The starting design, an antibody Fv directed at the human mitochondrial import inner membrane translocase subunit Tim13, has no placement on its target that can be predicted with confidence. All structures and binding outcomes described here come from computation, not from measurement.

Target sequence: MEGGFGSDFGGSGSGKLDPGLIMEQVKVQIAVANAQELLQRMTDKCFRKCIGKPGGSLDNSEQKCIAMCMDRYMDAWNTVSRAYNSRLQRERANM

Starting design: VH: QVQLVQSGAEVKKPGASVKVSCKAFGYDFTMYKIHWVRQAPGQGLEWVGWIRPEDGDTNYAQKFQGRVTMTRDTSISTAYMELSRLRSDDTAVYYCARFVAYQMALDIWGQGTMVTVSS VL: DIQMTQSPSSVSASVGDRVTIACRASESVLIFLNWYQQRPGKAPQLLIYAASTRASGVPSRFSGSGSGTDFTLTINSLQPEDFATYYCQQGWITWLTFGGGTKLEIK

Modelled complex:
């Protein structure tokens, strides 16, 4: 498993900082974008699952469905992310 | 108004068990996980575990596995944490708190329950 | 486990001062870093979530920043009610971990 953004970015682009700091800032921005995309996908999936009639206001049962759906998605994501990170750490230790 | 109200202080001897309650008001109890966090006197915050009220699923910190049991009664909107085989270093304030997934944060906390374990 | 390191462990300051508190995670938590305020004898209260979003009712003098592993809480123009202990906490993975706390005392 490949884990480094650093190997894919050559050097300083427009930075006033050294190349190492620029690469860390790029990694952070990509991680933030991925987190925002995750939240967007979860929201979309939960709305489609829980809302039968588009438009109008949400009733209490729809609001509950969405809250529980979001909670279950976050649990699943955490489980997968932990298994993936654990595998990455074993791979790096074996290198 | 949304709030969590906990049971009163407890004094216990080593080897006993304690069961702390946390009653939810002002929201649908089954919508959010309840986390338990403790704080020993003069110390920081330590996560104990969570319970999902809708189905009763739990997840415990490794340190407490085998000694903690979290339950709930949805008919009275109440979560419980029971800690067994108490030791003096279990002396702490035990908080319940509501977890909101889209914030990934604990947004409402109970007032805390002091549990004192002394011989 | 993700280890959360706060610095400093305590700070003395005067009303009106600007204070910055640091929190470092042992691995990336993306933006899922929260700040709590705990006044003496009270339960913690959520202050900032998602690194920089103020919880409802939190004054604008509180601001959070950072992502990945390095985060800061800044309090501009300290008020008497701000003298409390501040905790960071990662909310990225299901078992939560807290920083050791920063006690803010009146000088």
């Amino acid at each position: 498993m490949e884990g480094g953004f650093g190997s894919d970015f050559g050097g300083s682009g427009s930075g006033k900082l050294d190349p190492g700091l620029i690469m860390e800032q790029v990694k952070v921005q990509i991680a933030v974008a991925n987190a925002q995309e995750l939240l967007q996908r979860m929201t979309d999936k939960c709305f489609r699952k829980c809302i039968g009639k588009p438009g109008g206001s949400l009733d209490n049962s729809e609001q509950k469905c969405i809250a529980m759906c979001m909670d279950r998605y976050m649990d699943a994501w955490n489980t997968v992310s932990r298994a993936y990170n654990s595998r990455l750490q074993r791979e790096r230790a074996n290198m | 108004q949304v709030q969590l109200v906990q049971s009163g202080a407890e004094v216990k001897k080593p080897g006993a068990s304690v069961k702390v309650s946390c009653k939810a008001f002002g929201y649908d109890f089954t919508m959010y996980k309840i986390h338990w966090v403790r704080q020993a006197p003069g110390q920081g915050l330590e996560w104990v575990g969570w319970i999902r009220p809708e189905d009763g699923d739990t997840n415990y910190a490794q340190k407490f596995q085998g000694r903690v049991t979290m339950t709930r009664d949805t008919s009275i909107s109440t979560a419980y944490m029971e800690l067994s085989r108490l030791r003096s270093d279990d002396t702490a304030v035990y908080y319940c708190a509501r977890f909101v997934a889209y914030q990934m944060a604990l947004d409402i906390w109970g007032q805390g329950t002091m549990v004192t374990v002394s011989s | 486990d993700i280890q959360m390191t706060q610095s400093p462990s305590s700070v003395s300051a005067s009303v009106g001062d600007r204070v910055t508190i640091a929190c470092r995670a042992s691995e990336s938590v993306l933006i899922f870093l929260n700040w709590y305020q705990q006044r003496p004898g009270k339960a913690p209260q959520l202050l900032i979530y998602a690194a920089s979003t103020r919880a409802s009712g939190v004054p604008s003098r509180f601001s959070g920043s950072g992502s990945g592993t390095d985060f800061t809480l800044t309090i501009n123009s300290l008020q008497p009610e701000d003298f409390a202990t501040y905790y960071c906490q990662q909310g990225w993975i299901t078992w939560l971990t807290f920083g050791g706390g920063t006690k803010l005392e009146i000088k």

Residues are numbered sequentially along each chain, not by an antibody scheme. Binder residues are marked VH or VL, and all others belong to Tim13.

In round 1, VH T30A + VH D55Q probably leaves the binder holding the target just as poorly as the starting design does. The substitutions remove a hydroxyl from CDR-H1 and a negative charge from CDR-H2. Neither version docks convincingly, so there are no contacts to compare, and the starting design remains the running best.

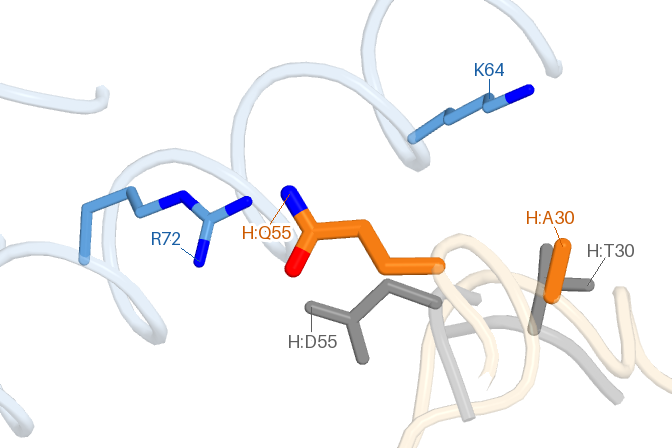
VH T30A + VH D55Q near target K64 and R72, with old side chains in gray, new ones in orange and target residues in blue. Only one of the repeated predictions is pictured each time, with dashes for its possible hydrogen bonds; a bond that most other predictions lack is treated as absent in the text.

With VH Y102P in place in round 2, the binder is predicted to roughly match the running best. Proline replaces a large aromatic side chain and restricts the CDR-H3 backbone, but the binding mode stays undefined and the substitution is set aside.

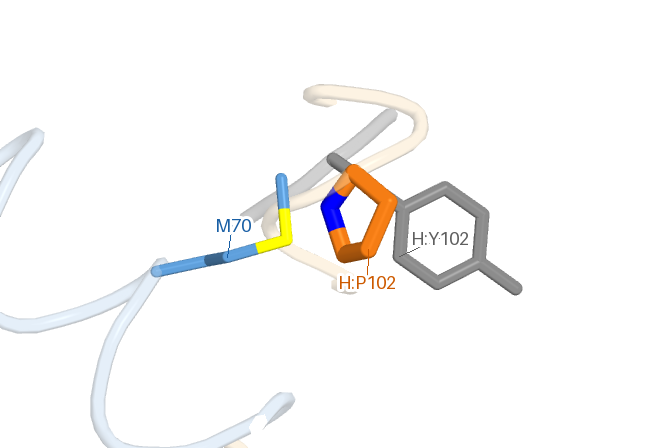
VH Y102P beside target M70.

For the round 3 variant, VL E27S + VL T94N, the prediction is equally weak binding. CDR-L1 loses an acid and CDR-L3 exchanges a hydroxyl for an amide. No reliable interface emerges, and neither change is kept.

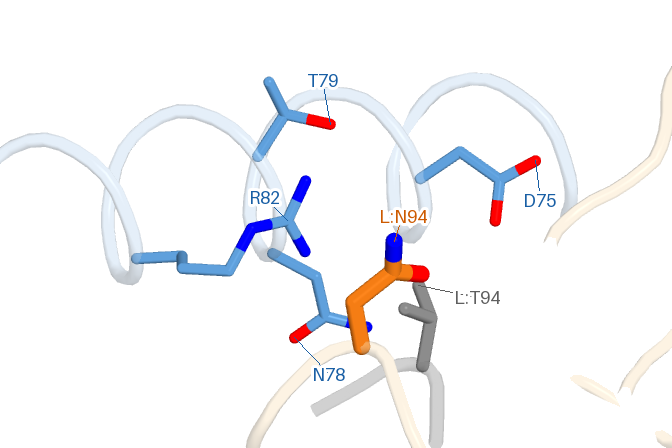
VL T94N with target D75, N78, T79 and R82.

According to the model, VH V100I in round 4 probably does little to affinity. It adds a single carbon to a branched hydrophobic side chain in CDR-H3. The position of the Fv remains uncertain, and valine stays.

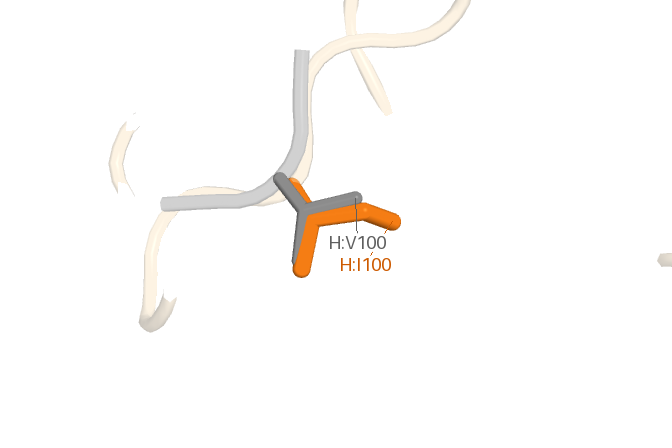
VH V100I, with no target residue close enough to be drawn.

In round 5, VH R52K + VH E54D is expected to leave binding as poor as before. Both CDR-H2 substitutions preserve charge while altering the shape or reach of the side chain. The complex is still unresolved, and the pair is dropped.

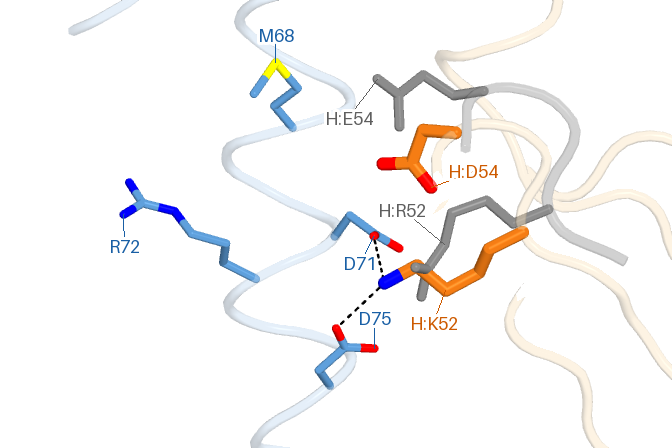
VH R52K + VH E54D with target M68, D71, R72 and D75.

With VH E54Y + VL T94D in round 6, the modelled binder fares as poorly as the running best. An aromatic ring replaces an acid in CDR-H2 while CDR-L3 acquires an acid, without yielding a credible orientation on Tim13. Neither is retained.

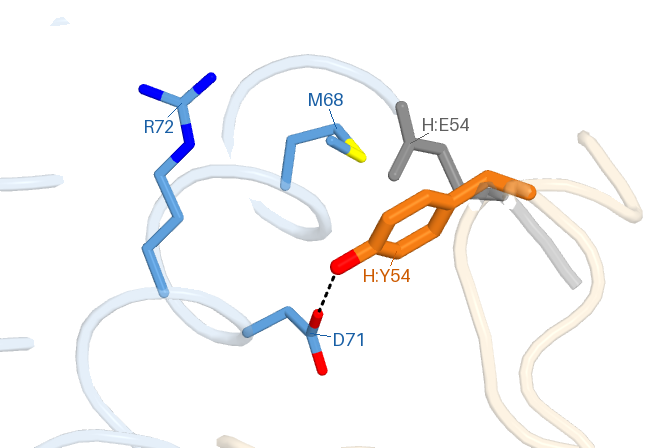
VH E54Y with target M68, D71 and R72.

For VL T94D alone, in round 7, computed binding is again just as weak. The added charge fails to settle the Fv with or without the tyrosine at VH 54, so the starting design is still the running best.

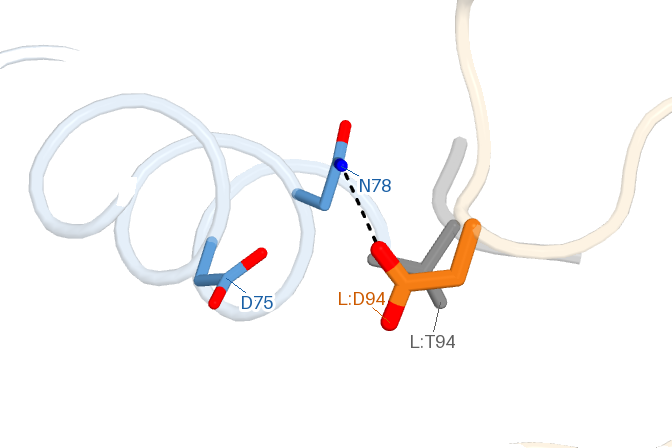
VL T94D beside target D75 and N78.

According to the model, VH E54D + VL W92L in round 8 probably raises affinity by a large margin. The Fv now takes up a defined position on the Tim13 helices. In CDR-H2, VH D54 rests against M68 and forms a salt bridge with R72. In CDR-L3, VL L92 lies against W77 and makes a backbone hydrogen bond to N78.

Leucine may fit beside W77 where a bulkier tryptophan cannot, and the shorter acid may present its charge to R72 with less conformational freedom. Credit cannot be assigned to either alone. VH E54D brings no gain in round 5, which could point to VL W92L, but the accompanying VH R52K might mask a benefit there. Both substitutions pass into the new running best.

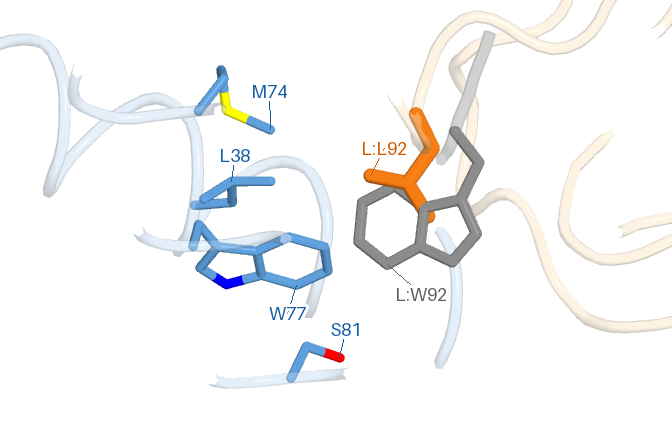
VL W92L among target L38, M74, W77 and S81.

In round 9, VH T30E + VH A101V is predicted to tighten binding slightly. VH T30 in CDR-H1 hydrogen-bonds to K64, whereas the glutamate forms a salt bridge with it. VH A101 in CDR-H3 touches M70 and D71, and the valine keeps these contacts while also reaching A67. Better charge pairing, fuller packing or both could underlie the small gain, and the two are carried forward together.

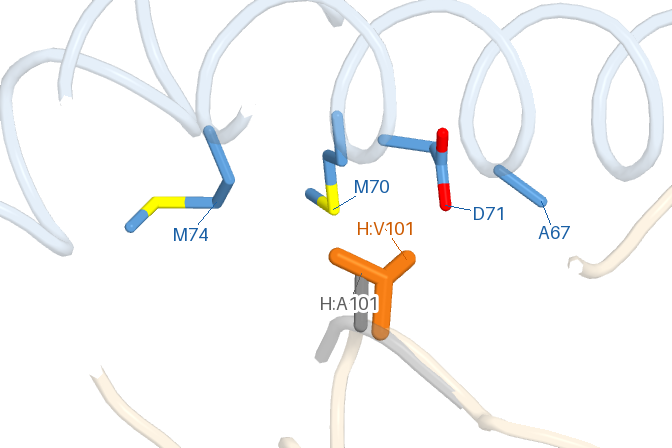
VH A101V with target A67, M70, D71 and M74.

With VH D54W + VL I31W in round 10, the binder is expected to fall far short of the running best. Beforehand, VH D54 engages M68 and R72, and VL I31 in CDR-L1 sits against V32 and A35. Afterwards, the Fv can no longer be placed reliably. One tryptophan removes a charge partner for R72, and the other may be too large for the helix surface that isoleucine covers. Either could be responsible, and both are discarded.

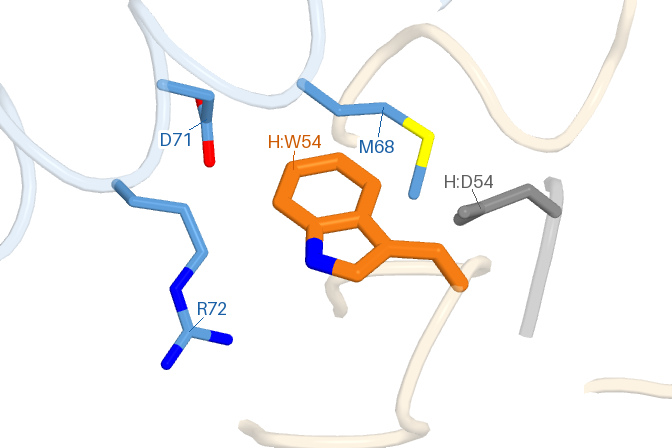
VH D54W with target M68, D71 and R72.

For the round 11 variant, VL W95P, predicted binding is about the same. VL W95 in CDR-L3 leans on R82, while the proline has no persistent partner. The salt bridge from VL E27 to R82 also disappears, as do the contacts of VH Y32 and VH V101 with A67. In exchange, VH V101 meets M42 and M74, and VL I93 meets W77. These gains may offset the losses, or the R82 contacts may contribute little. The running best is unchanged.

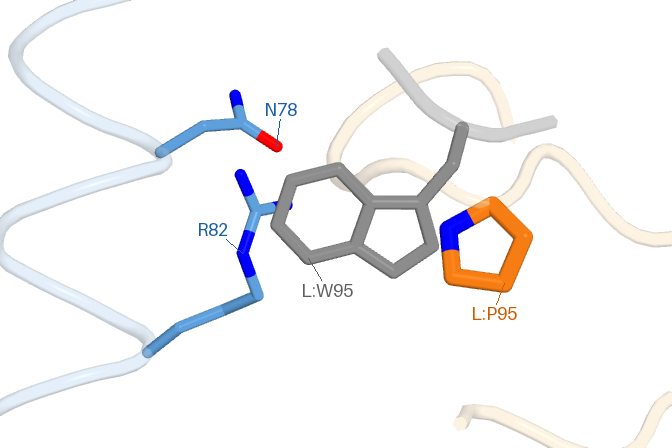
VL W95P beside target N78 and R82.

According to the model, VH W50S + VL W95E in round 12 probably leaves affinity much as it is. VH W50 in CDR-H2 lies against D75, but serine makes no lasting contact. VL E95 replaces the tryptophan's packing against R82 with a salt bridge, while VL E27 loses its own, so R82 in effect changes partners. VH V101 shifts from A67 to M42, and VH D57 comes close to the similarly charged D75. Neither tryptophan seems essential, but the pair offers no advantage and is not kept.

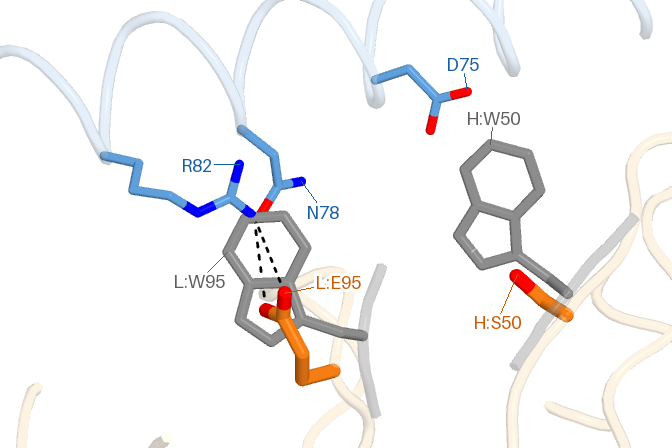
VH W50S + VL W95E with target D75, N78 and R82.

In round 13, VH Y102P is predicted to make the binder hold the target more tightly. The tyrosine has no stable contact with Tim13, whereas the proline nestles against M70. Its neighbour VH V101 trades A67 for M42, and VH E30 adds packing against K64. A compact nonpolar ring plausibly suits this methionine-rich surface and may also steady CDR-H3. The same substitution makes little difference in round 2, which suggests that it helps only once other residues hold the loop against the target. It joins the running best.

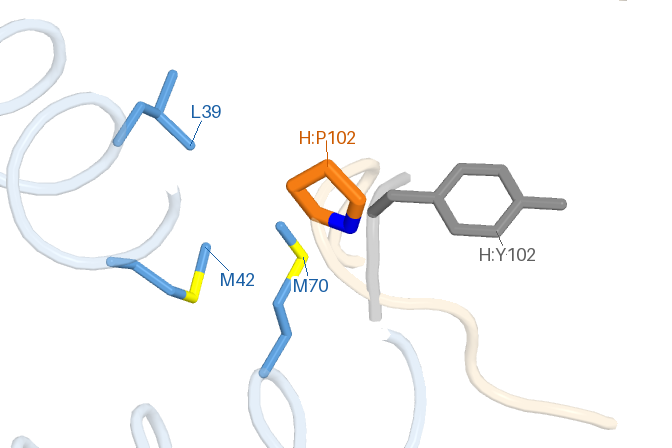
VH Y102P with target L39, M42 and M70.

With VH D28E + VH D55Y in round 14, the modelled binder underperforms the running best. In CDR-H1, VH E28 keeps the salt bridge to K64 but loses the packing that aspartate provides. In CDR-H2, VH Y55 lies against R72 instead of pairing with its charge, and the salt bridge from VH D54 to R72 is lost too. VH R52 gains a salt bridge to D71 and VH V101 reaches M74, while VH D57 approaches the like charge of D75. Depriving R72 of its acidic partners is a likely cause, although the two substitutions are not tested separately. Neither is kept.

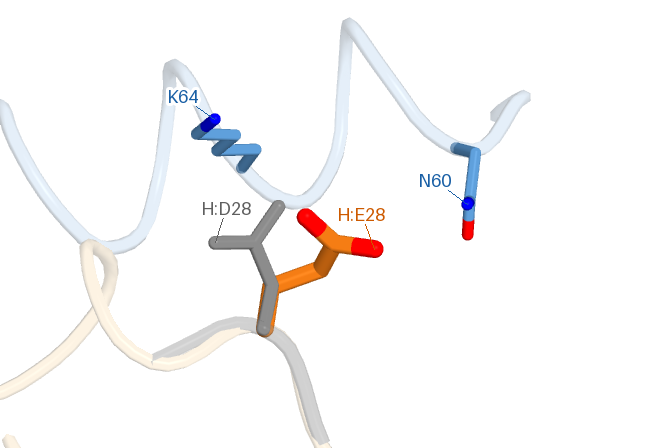
VH D28E beside target N60 and K64.

The best design overall is therefore that of round 13, which carries VH T30E + VH E54D + VH A101V + VH Y102P + VL W92L. Its interface is modelled with confidence, and it is predicted to bind far better than the starting design.

Final design: VH: QVQLVQSGAEVKKPGASVKVSCKAFGYDFEMYKIHWVRQAPGQGLEWVGWIRPDDGDTNYAQKFQGRVTMTRDTSISTAYMELSRLRSDDTAVYYCARFVVPQMALDIWGQGTMVTVSS VL: DIQMTQSPSSVSASVGDRVTIACRASESVLIFLNWYQQRPGKAPQLLIYAASTRASGVPSRFSGSGSGTDFTLTINSLQPEDFATYYCQQGLITWLTFGGGTKLEIK

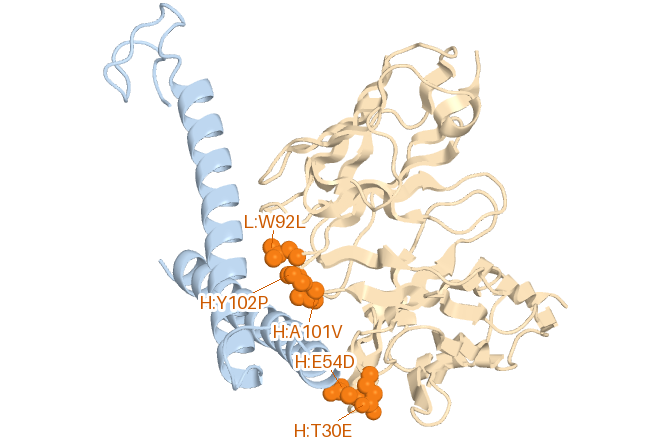
The whole final complex, with Tim13 in pale blue, the binder in pale orange and the side chains that differ from the start as orange spheres.

Taken together, the predictions favor a binder that matches the charges on the Tim13 helices and covers the adjoining nonpolar surface. Acids at VH 28 and VH 30 pair with K64, and aspartates at VH 54 and VH 55 pair with R72. Basic side chains answer the target's acids, with VH K33 bridging to D71 and D75 and VH R52 to D75. The methionine patch of M42, M70 and M74 is served by compact valine and proline at VH 101 and VH 102, together with VH M104. Hydrophobic VL L30, VL I31 and VL F32 cover the stretch from V32 to L39, while leucine at VL 92 meets W77 and backbone hydrogen bonds link CDR-L3 to N78.

VH 50 and VL 95 appear tolerant of quite different side chains. The changes to avoid, with the caveat that each is seen only in a paired substitution, are aromatic rings in place of the acids facing R72, added bulk at VL 31 and possibly a longer acid at VH 28.